# Sequence changes in a minibinder against a DUF1421 domain-containing protein

The target was the DUF1421 domain-containing protein from Gonium pectorale.

Target sequence: MQQQFTGVTEQFTAVKEQLTGNTQQLATMQHQVTAVQEQLTGNTQQLATMQQQVTAVQEQLTCNTQQLTTVLVNLVPYRAASARAHNASAPSDETPLLEVPIELAQGFGQVPANFPKNRAALKSMDIQTLSQLLQDYGIVPGPTVDVCIMQLAHHIALNMPR

Starting binder sequence: SAKAFLLKLMKNNVDQLIDAMKEGKVTDMRGVEYYLAKIYILGKMFGLSDKALKKLLKKIKAAVRKAGPDELEKLRQQIKAEVEKFLNEVMN

The two are predicted to dock like this:
Amino acid sequence: MQQQFTGVTEQFTAVKEQLTGNTQQLATMQHQVTAVQEQLTGNTQQLATMQQQVTAVQEQLTCNTQQLTTVLVNLVPYRAASARAHNASAPSDETPLLEVPIELAQGFGQVPANFPKNRAALKSMDIQTLSQLLQDYGIVPGPTVDVCIMQLAHHIALNMPR
Amino acid sequence: SAKAFLLKLMKNNVDQLIDAMKEGKVTDMRGVEYYLAKIYILGKMFGLSDKALKKLLKKIKAAVRKAGPDELEKLRQQIKAEVEKFLNEVMN
């Protein structure tokens, strides 16, 4: 009788100690889960902030790119006018010409290949090069070299003395 | 992405063109050329070739010439679709 109660009492004590140990482990695990949850919440907030910053930068880049595009479109006519004014006063066939940019949407602001360096170079151009230059400026080439020379000279404001 | 950004910029210029046409501020092809020059410059900034951009600009001009004054919203969506198709073809 006494041995049965002692053996049962020892089993209850062992189970109680195991339950206490398991409870402490669960409390530790719960603390660790809470700490991970807090870190995850912090990381999520940082990601949201970074997304807002990226969006703001993208909007600023869009605005700046549109402003730059507008400035470039408005500057090309002034470049053309400056080049034409220089070319109109070229005193000799060897005077370097200023390049006249394209004002059509296609090729806008670019200078056609083989733009004549001076009046002498223009006078010596073949009809194929002249026709390509005129087409780049949106001009229908005339039937002869002499007509094409005069068409291009007129467009770039180059004076062609007799 | 670079494609998505360029697409947004070109679509904004299409919207500005159509809005200007609806408000009577653009009434001829010279006014259209101003907005097409912006599209060309944007394409060049992102490294697109003159040949590719020429094809796009020709399609846009053709669409503008065909559209009646009561078709401007249809024209807006048509041009935006052409720009998107074009960028998918040349930037992938």

All structures and effects on binding described here were computed predictions, not laboratory measurements.

(1) Introducing D50Q into helix 3 of the binder decreased its predicted affinity for the target. Binder Asp50 had only grazed target Gln110, and the longer, uncharged glutamine made similarly faint contact with target Gly107 and Gln110. These contacts did not explain the decline, although loss of the negative charge may have mattered. The starting design was retained.

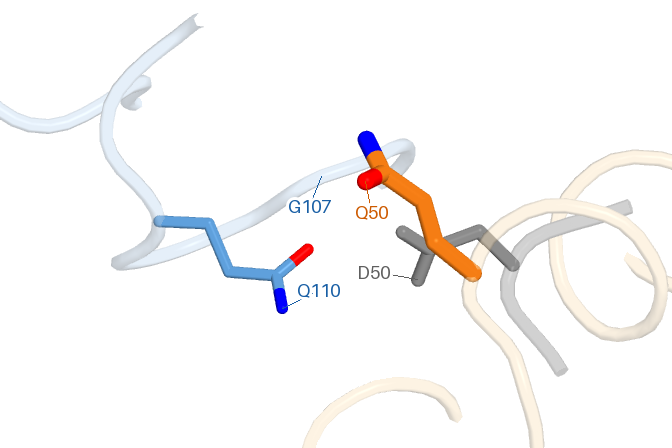
The D50Q change, with the old side chain in gray, the new one in orange and target Gly107 and Gln110 in blue. These views use one predicted model apiece and draw its polar contacts as dashes; the text counts only contacts that most of the models share.

(2) After I41V/L42N in helix 2, the modelled interface was plausibly more stable. Binder Val41, like the larger isoleucine, sat against target Thr69, Leu72, Val73 and Phe108. Binder Leu42 had only skimmed target Thr65 and Thr69, whereas Asn42 lay against Thr69 and hydrogen-bonded to it. An amide is a suitable partner for a threonine, which may explain the gain, but neither change was tested alone. Elsewhere, binder Lys8 replaced Leu9 against target Thr62, binder Ala37 reached target Val73, and binder Met45 eased away from target Leu68. Both changes were carried forward.

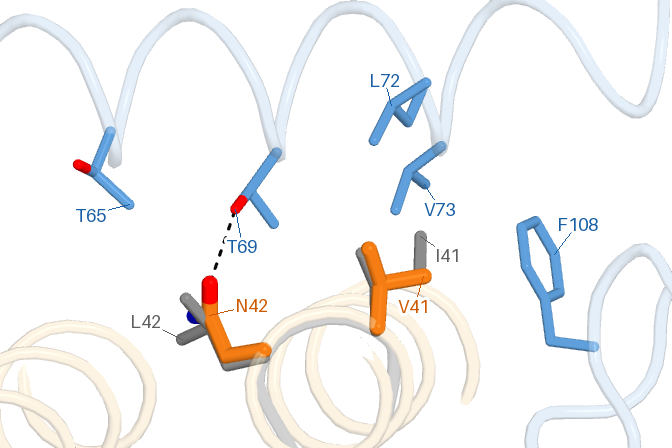
The I41V/L42N changes with target Thr65, Thr69, Leu72, Val73 and Phe108.

(3) According to the prediction, the Y34P variant bound worse than the best design so far. Binder Tyr34 had rested on target Val73 and hydrogen-bonded to target Asn74, while proline made no lasting contact. The hydrogen bond from binder Lys38 to target Thr70 also disappeared. Proline lacks both the reach of tyrosine and a backbone NH, so it may also have disturbed helix 2. The change was dropped.

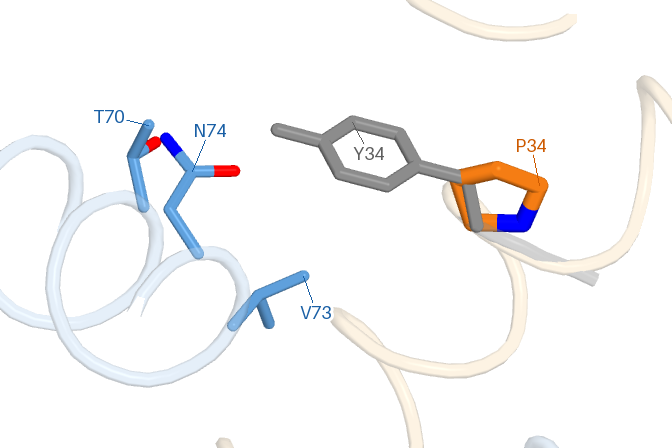
The Y34P change with target Thr70, Val73 and Asn74.

(4) The L36V/V41A variant was expected to bind far less avidly than the best design so far. It could not be placed reliably on the target, leaving its contacts unknown. Binder Leu36 had only brushed target Ala105, whereas binder Val41 had occupied the largely nonpolar patch of target Thr69, Leu72, Val73 and Phe108. Alanine may have been too small for this patch, although the low helix propensity of valine at position 36 could also have contributed. Neither change was kept.

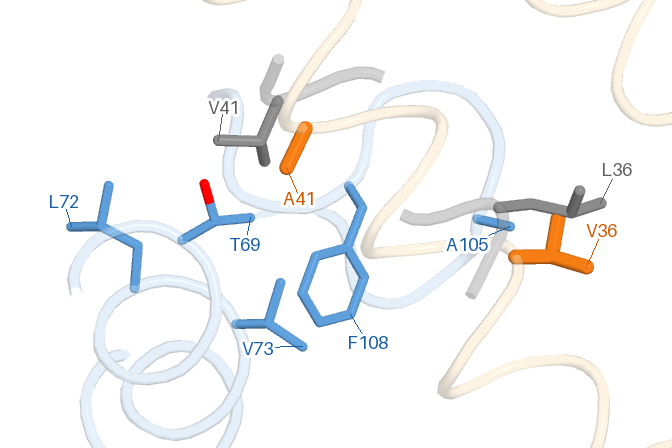
The L36V/V41A changes with target Thr69, Leu72, Val73, Ala105 and Phe108.

(5) Once F5I/Y40F was made, the predicted interaction remained about as strong as in the best design so far. In helix 1, binder Phe5 had covered target Leu61, Thr62 and Thr65, and isoleucine met target Gln58 instead. Binder Phe40 kept the contacts of tyrosine with target Gly107 and Phe108 and added Ala105, Gln106 and Gln110 in the same loop. Binder Leu9 and Met45 also gained packing. The ring at position 40 seemed able to serve without its hydroxyl, though opposing effects could have cancelled. The variant was not adopted.

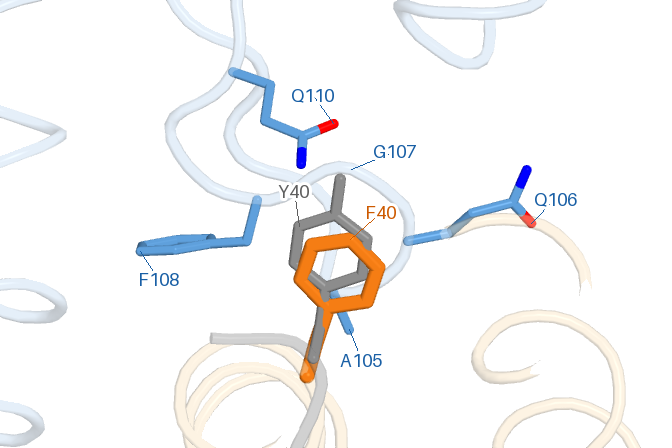
The Y40F change with target Ala105, Gln106, Gly107, Phe108 and Gln110.

(6) Against the target, L36W/V41Y made for a far worse predicted binder. No dependable binding arrangement emerged. Tyrosine may have been too bulky for the space that binder Val41 had filled between the target helix and target Phe108, but the large tryptophan at the previously peripheral position 36 could also have interfered. Both changes were discarded.

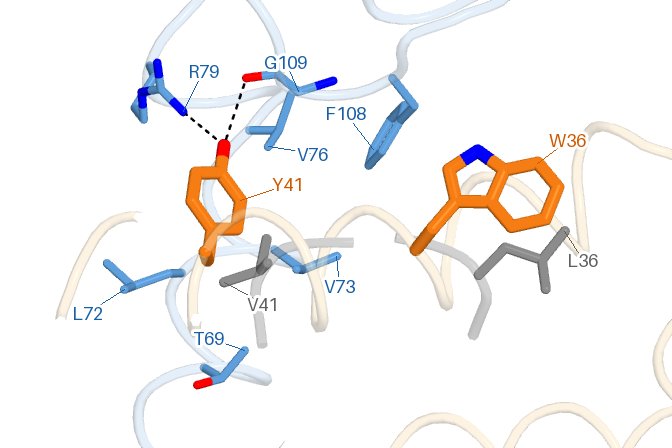
The L36W/V41Y changes with target residues including Thr69, Leu72, Val73 and Phe108.

(7) Introducing L9H into helix 1 greatly decreased the predicted affinity. Binder Leu9 had leaned on target Thr65. Histidine kept that contact and added target Thr62, which binder Lys8 no longer engaged. This small rearrangement did not account for so large a decline. A polar ring may have served less well than leucine in a partly buried position, and Leu9 was retained.

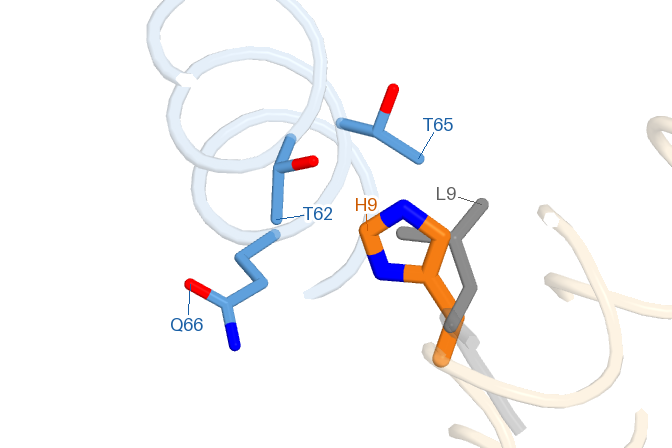
The L9H change with target Thr62, Thr65 and Gln66.

(8) After Y40W/D50E, the modelled interface was plausibly as stable as before. Binder Trp40 extended the contact of tyrosine with target Gly107 and Phe108 to target Ala105 and Gln106. Binder Glu50 hydrogen-bonded to target Gln110, where Asp50 had made no persistent contact. A larger ring and a longer acid were thus tolerated together, but their added contacts brought no net benefit, and neither was carried forward.

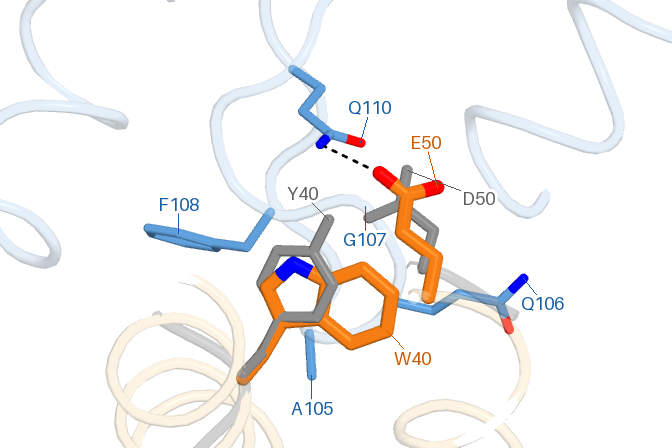
The Y40W/D50E changes with target Ala105, Gln106, Gly107, Phe108 and Gln110.

(9) According to the prediction, the Y34W/A37V variant bound far worse than the best design so far. Binder Trp34 still lay on target Val73 but lacked the hydrogen bond to target Asn74. Binder Val37 met target Val73, Ala105 and Phe108, as alanine had, while binder Lys38 lost its packing with target Thr69 and its hydrogen bond to target Thr70. The missing polar contacts, crowding by the branched valine, or both may have been responsible. The variant was rejected.

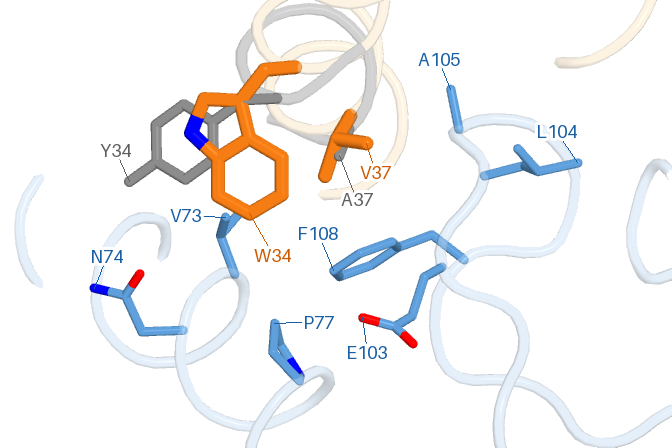
The Y34W/A37V changes with target residues including Val73, Asn74, Ala105 and Phe108.

(10) The M45F variant was expected to bind much less avidly than the best design so far. Binder Met45, in helix 2, had lain loosely beside target Thr65, Leu68, Thr69 and Leu72, and phenylalanine pressed more closely on Leu68 and Leu72. The contacts therefore offered no explanation. A rigid ring may have fitted between the helices less easily than the flexible methionine, which was kept.

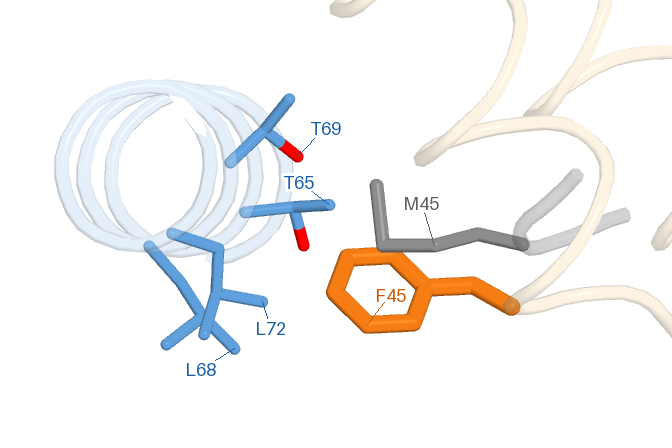
The M45F change with target Thr65, Leu68, Thr69 and Leu72.

(11) Once L9E/Y40F was made, the predicted interaction was severely undermined. The position of the binder became too uncertain for contacts to be assigned. Because Y40F had been tolerated alongside F5I, the likelier cause was the charge replacing binder Leu9 beside target Thr65. Glutamate is costly to shield from water, and this reading agreed with the result for histidine. Neither change was retained.

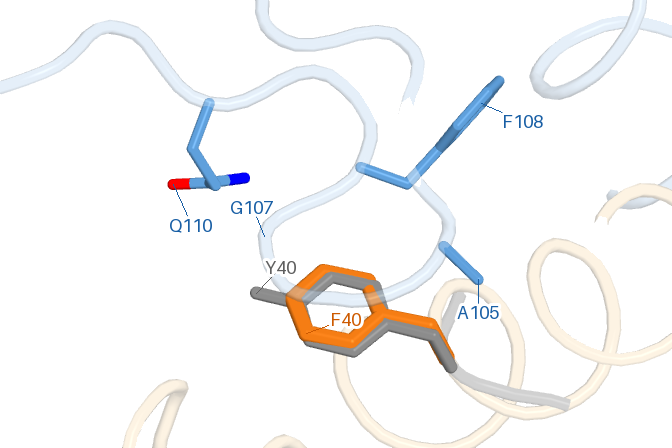
The Y40F change with target Ala105, Gly107, Phe108 and Gln110.

(12) Against the target, K38F/L57F made for a better predicted binder. Binder Phe38 gave up the hydrogen bond of lysine to target Thr70 but stayed against target Thr69 and Thr70 and reached Val73. Their methyl groups plausibly suited an aromatic ring. In helix 3, binder Phe57 contacted target Ala105 and Gln106 as leucine had, and binder Asp50 and Lys54 gained backbone hydrogen bonds with Gln106. Binder Ala37 and Asn42 lost some packing. The gain could not be assigned to either change alone, and both were carried forward.

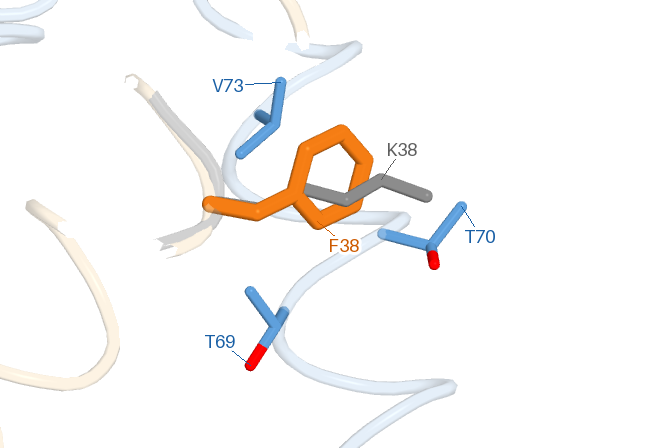
The K38F change with target Thr69, Thr70 and Val73.

(13) Introducing F38K/Y40V sharply decreased the predicted affinity. The restored binder Lys38 engaged only target Thr69. Binder Tyr40 had by now spanned target Ala105 to Phe108 and hydrogen-bonded to target Gln110, whereas valine reached only Ala105. The backbone hydrogen bonds between helix 3 and target Gln106 were lost as well. Despite added packing by binder Ala37 and Val41, removing both rings probably loosened the hold on the target's helix and loop. The variant was discarded.

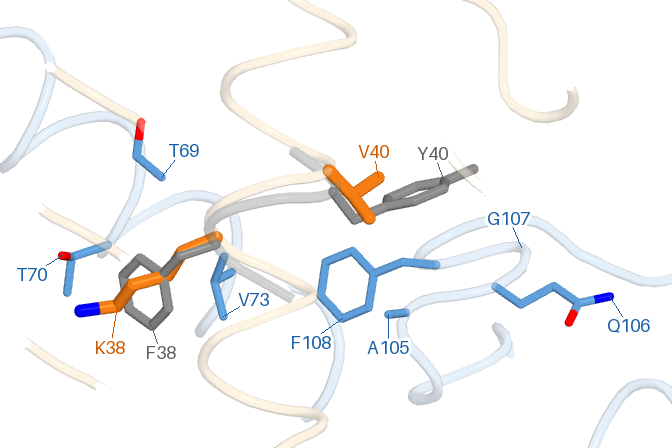
The F38K/Y40V changes with target Thr69, Thr70, Val73 and Ala105 to Phe108.

(14) After N12F/Y40Q, the modelled interface was plausibly less stable. Binder Phe12, in helix 1, settled against target Gln66, which asparagine had scarcely reached. Binder Gln40, however, kept only target Ala105 among the partners of tyrosine, and binder Asp50 lost its backbone hydrogen bond with target Gln106. This again suggested that the target loop preferred a broad aromatic face, although the changes were not separated. Neither was kept.

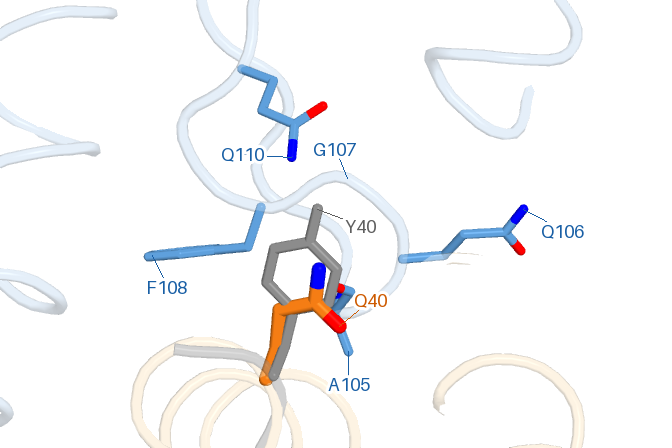
The Y40Q change with target Ala105, Gln106, Gly107, Phe108 and Gln110.

(15) According to the prediction, the L53F variant bound better than the best design so far. Leucine and phenylalanine at this helix 3 position both made only marginal contact with target Gln106, so the benefit was probably indirect. Binder Glu33 gained packing with target Leu104, as did binder Val41 with target Leu72 and Val73, while binder Lys8 and Lys54 lost packing with target Thr62 and Gln106, respectively. The larger ring may have adjusted how the binder's helices sat together. The change was carried forward.

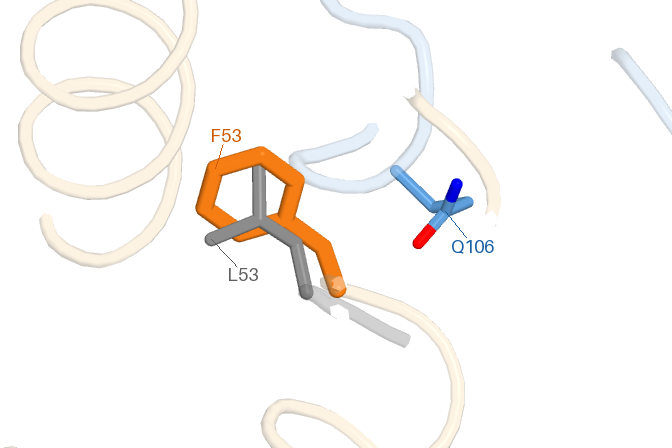
The L53F change with target Gln106.

(16) The D50L variant was expected to bind less avidly than the best design so far. Binder Leu50 preserved the backbone hydrogen bond with target Gln106 and added packing there, but lost the hydrogen bond of aspartate to target Gln110. Together with the decline for glutamine and the tolerance of glutamate alongside Y40W, this suggested a preference for an acidic side chain. Asp50 was retained.

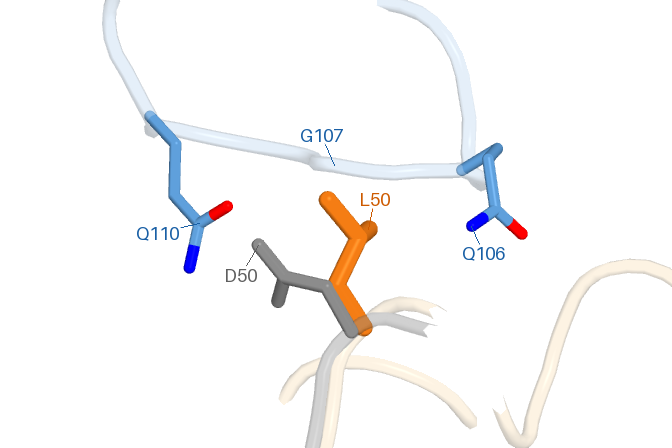
The D50L change with target Gln106, Gly107 and Gln110.

(17) Once Y34L/F38V was made, the predicted interaction was greatly weakened. Binder Leu34 only brushed target Val73 and Phe108 and offered no hydrogen bond to target Asn74. Binder Val38 kept target Thr69 and Val73 but lost Thr70, and binder Val41 withdrew from target Leu72. The smaller side chains probably covered the target helix too sparsely, despite new packing by binder Leu9, Ala37 and Asn42. Both changes were dropped.

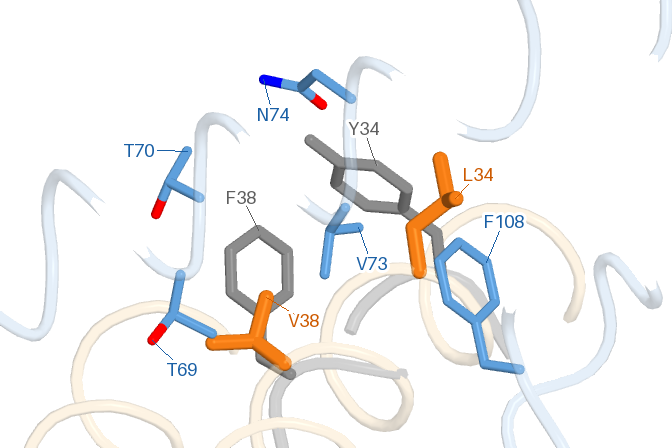
The Y34L/F38V changes with target Thr69, Thr70, Val73, Asn74 and Phe108.

The best design overall was variant 15, which carried K38F/I41V/L42N/L53F/L57F. It was predicted to bind far better than the starting design, and its interface was modelled with confidence.

Final binder sequence: SAKAFLLKLMKNNVDQLIDAMKEGKVTDMRGVEYYLAFIYVNGKMFGLSDKAFKKLFKKIKAAVRKAGPDELEKLRQQIKAEVEKFLNEVMN

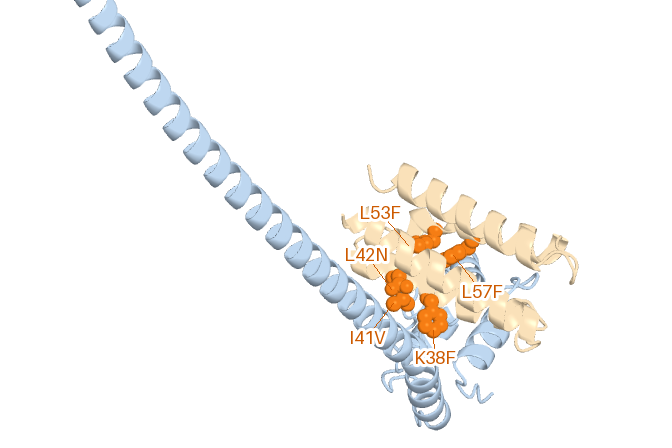
The final complex, with the target in pale blue, the binder in pale orange and side chains that differ from the start as orange spheres.

Overall, the predictions favored a binder whose helix 2 bridged the target helix around Thr69 to Asn74 and the target loop from Leu104 to Gln110. Facing the helix, they favored binder Tyr34, which combined packing with a hydrogen bond to target Asn74, and a medium-sized branched side chain at position 41. Binder Phe38 and Asn42 supplied a nonpolar face and a polar partner for the target threonines, although each arrived with a second change. Facing the loop, the favored binder residues were an aromatic at position 40, an acid at 50 and phenylalanine at 53 and 57, with only the benefit of Phe53 shown in isolation. Binder Leu9 and the flexible Met45 were best left in place.

The predictions disfavored a polar or charged residue at binder position 9, proline at 34, phenylalanine at 45 and loss of the acid at 50. Paired changes also argued against other replacements of Tyr34, valine at 37 or 38, a nonaromatic residue at 40 and a very small or very large one at 41. Added contacts alone did not ensure a gain, and the favored designs kept their hold on both the target's helix and its loop.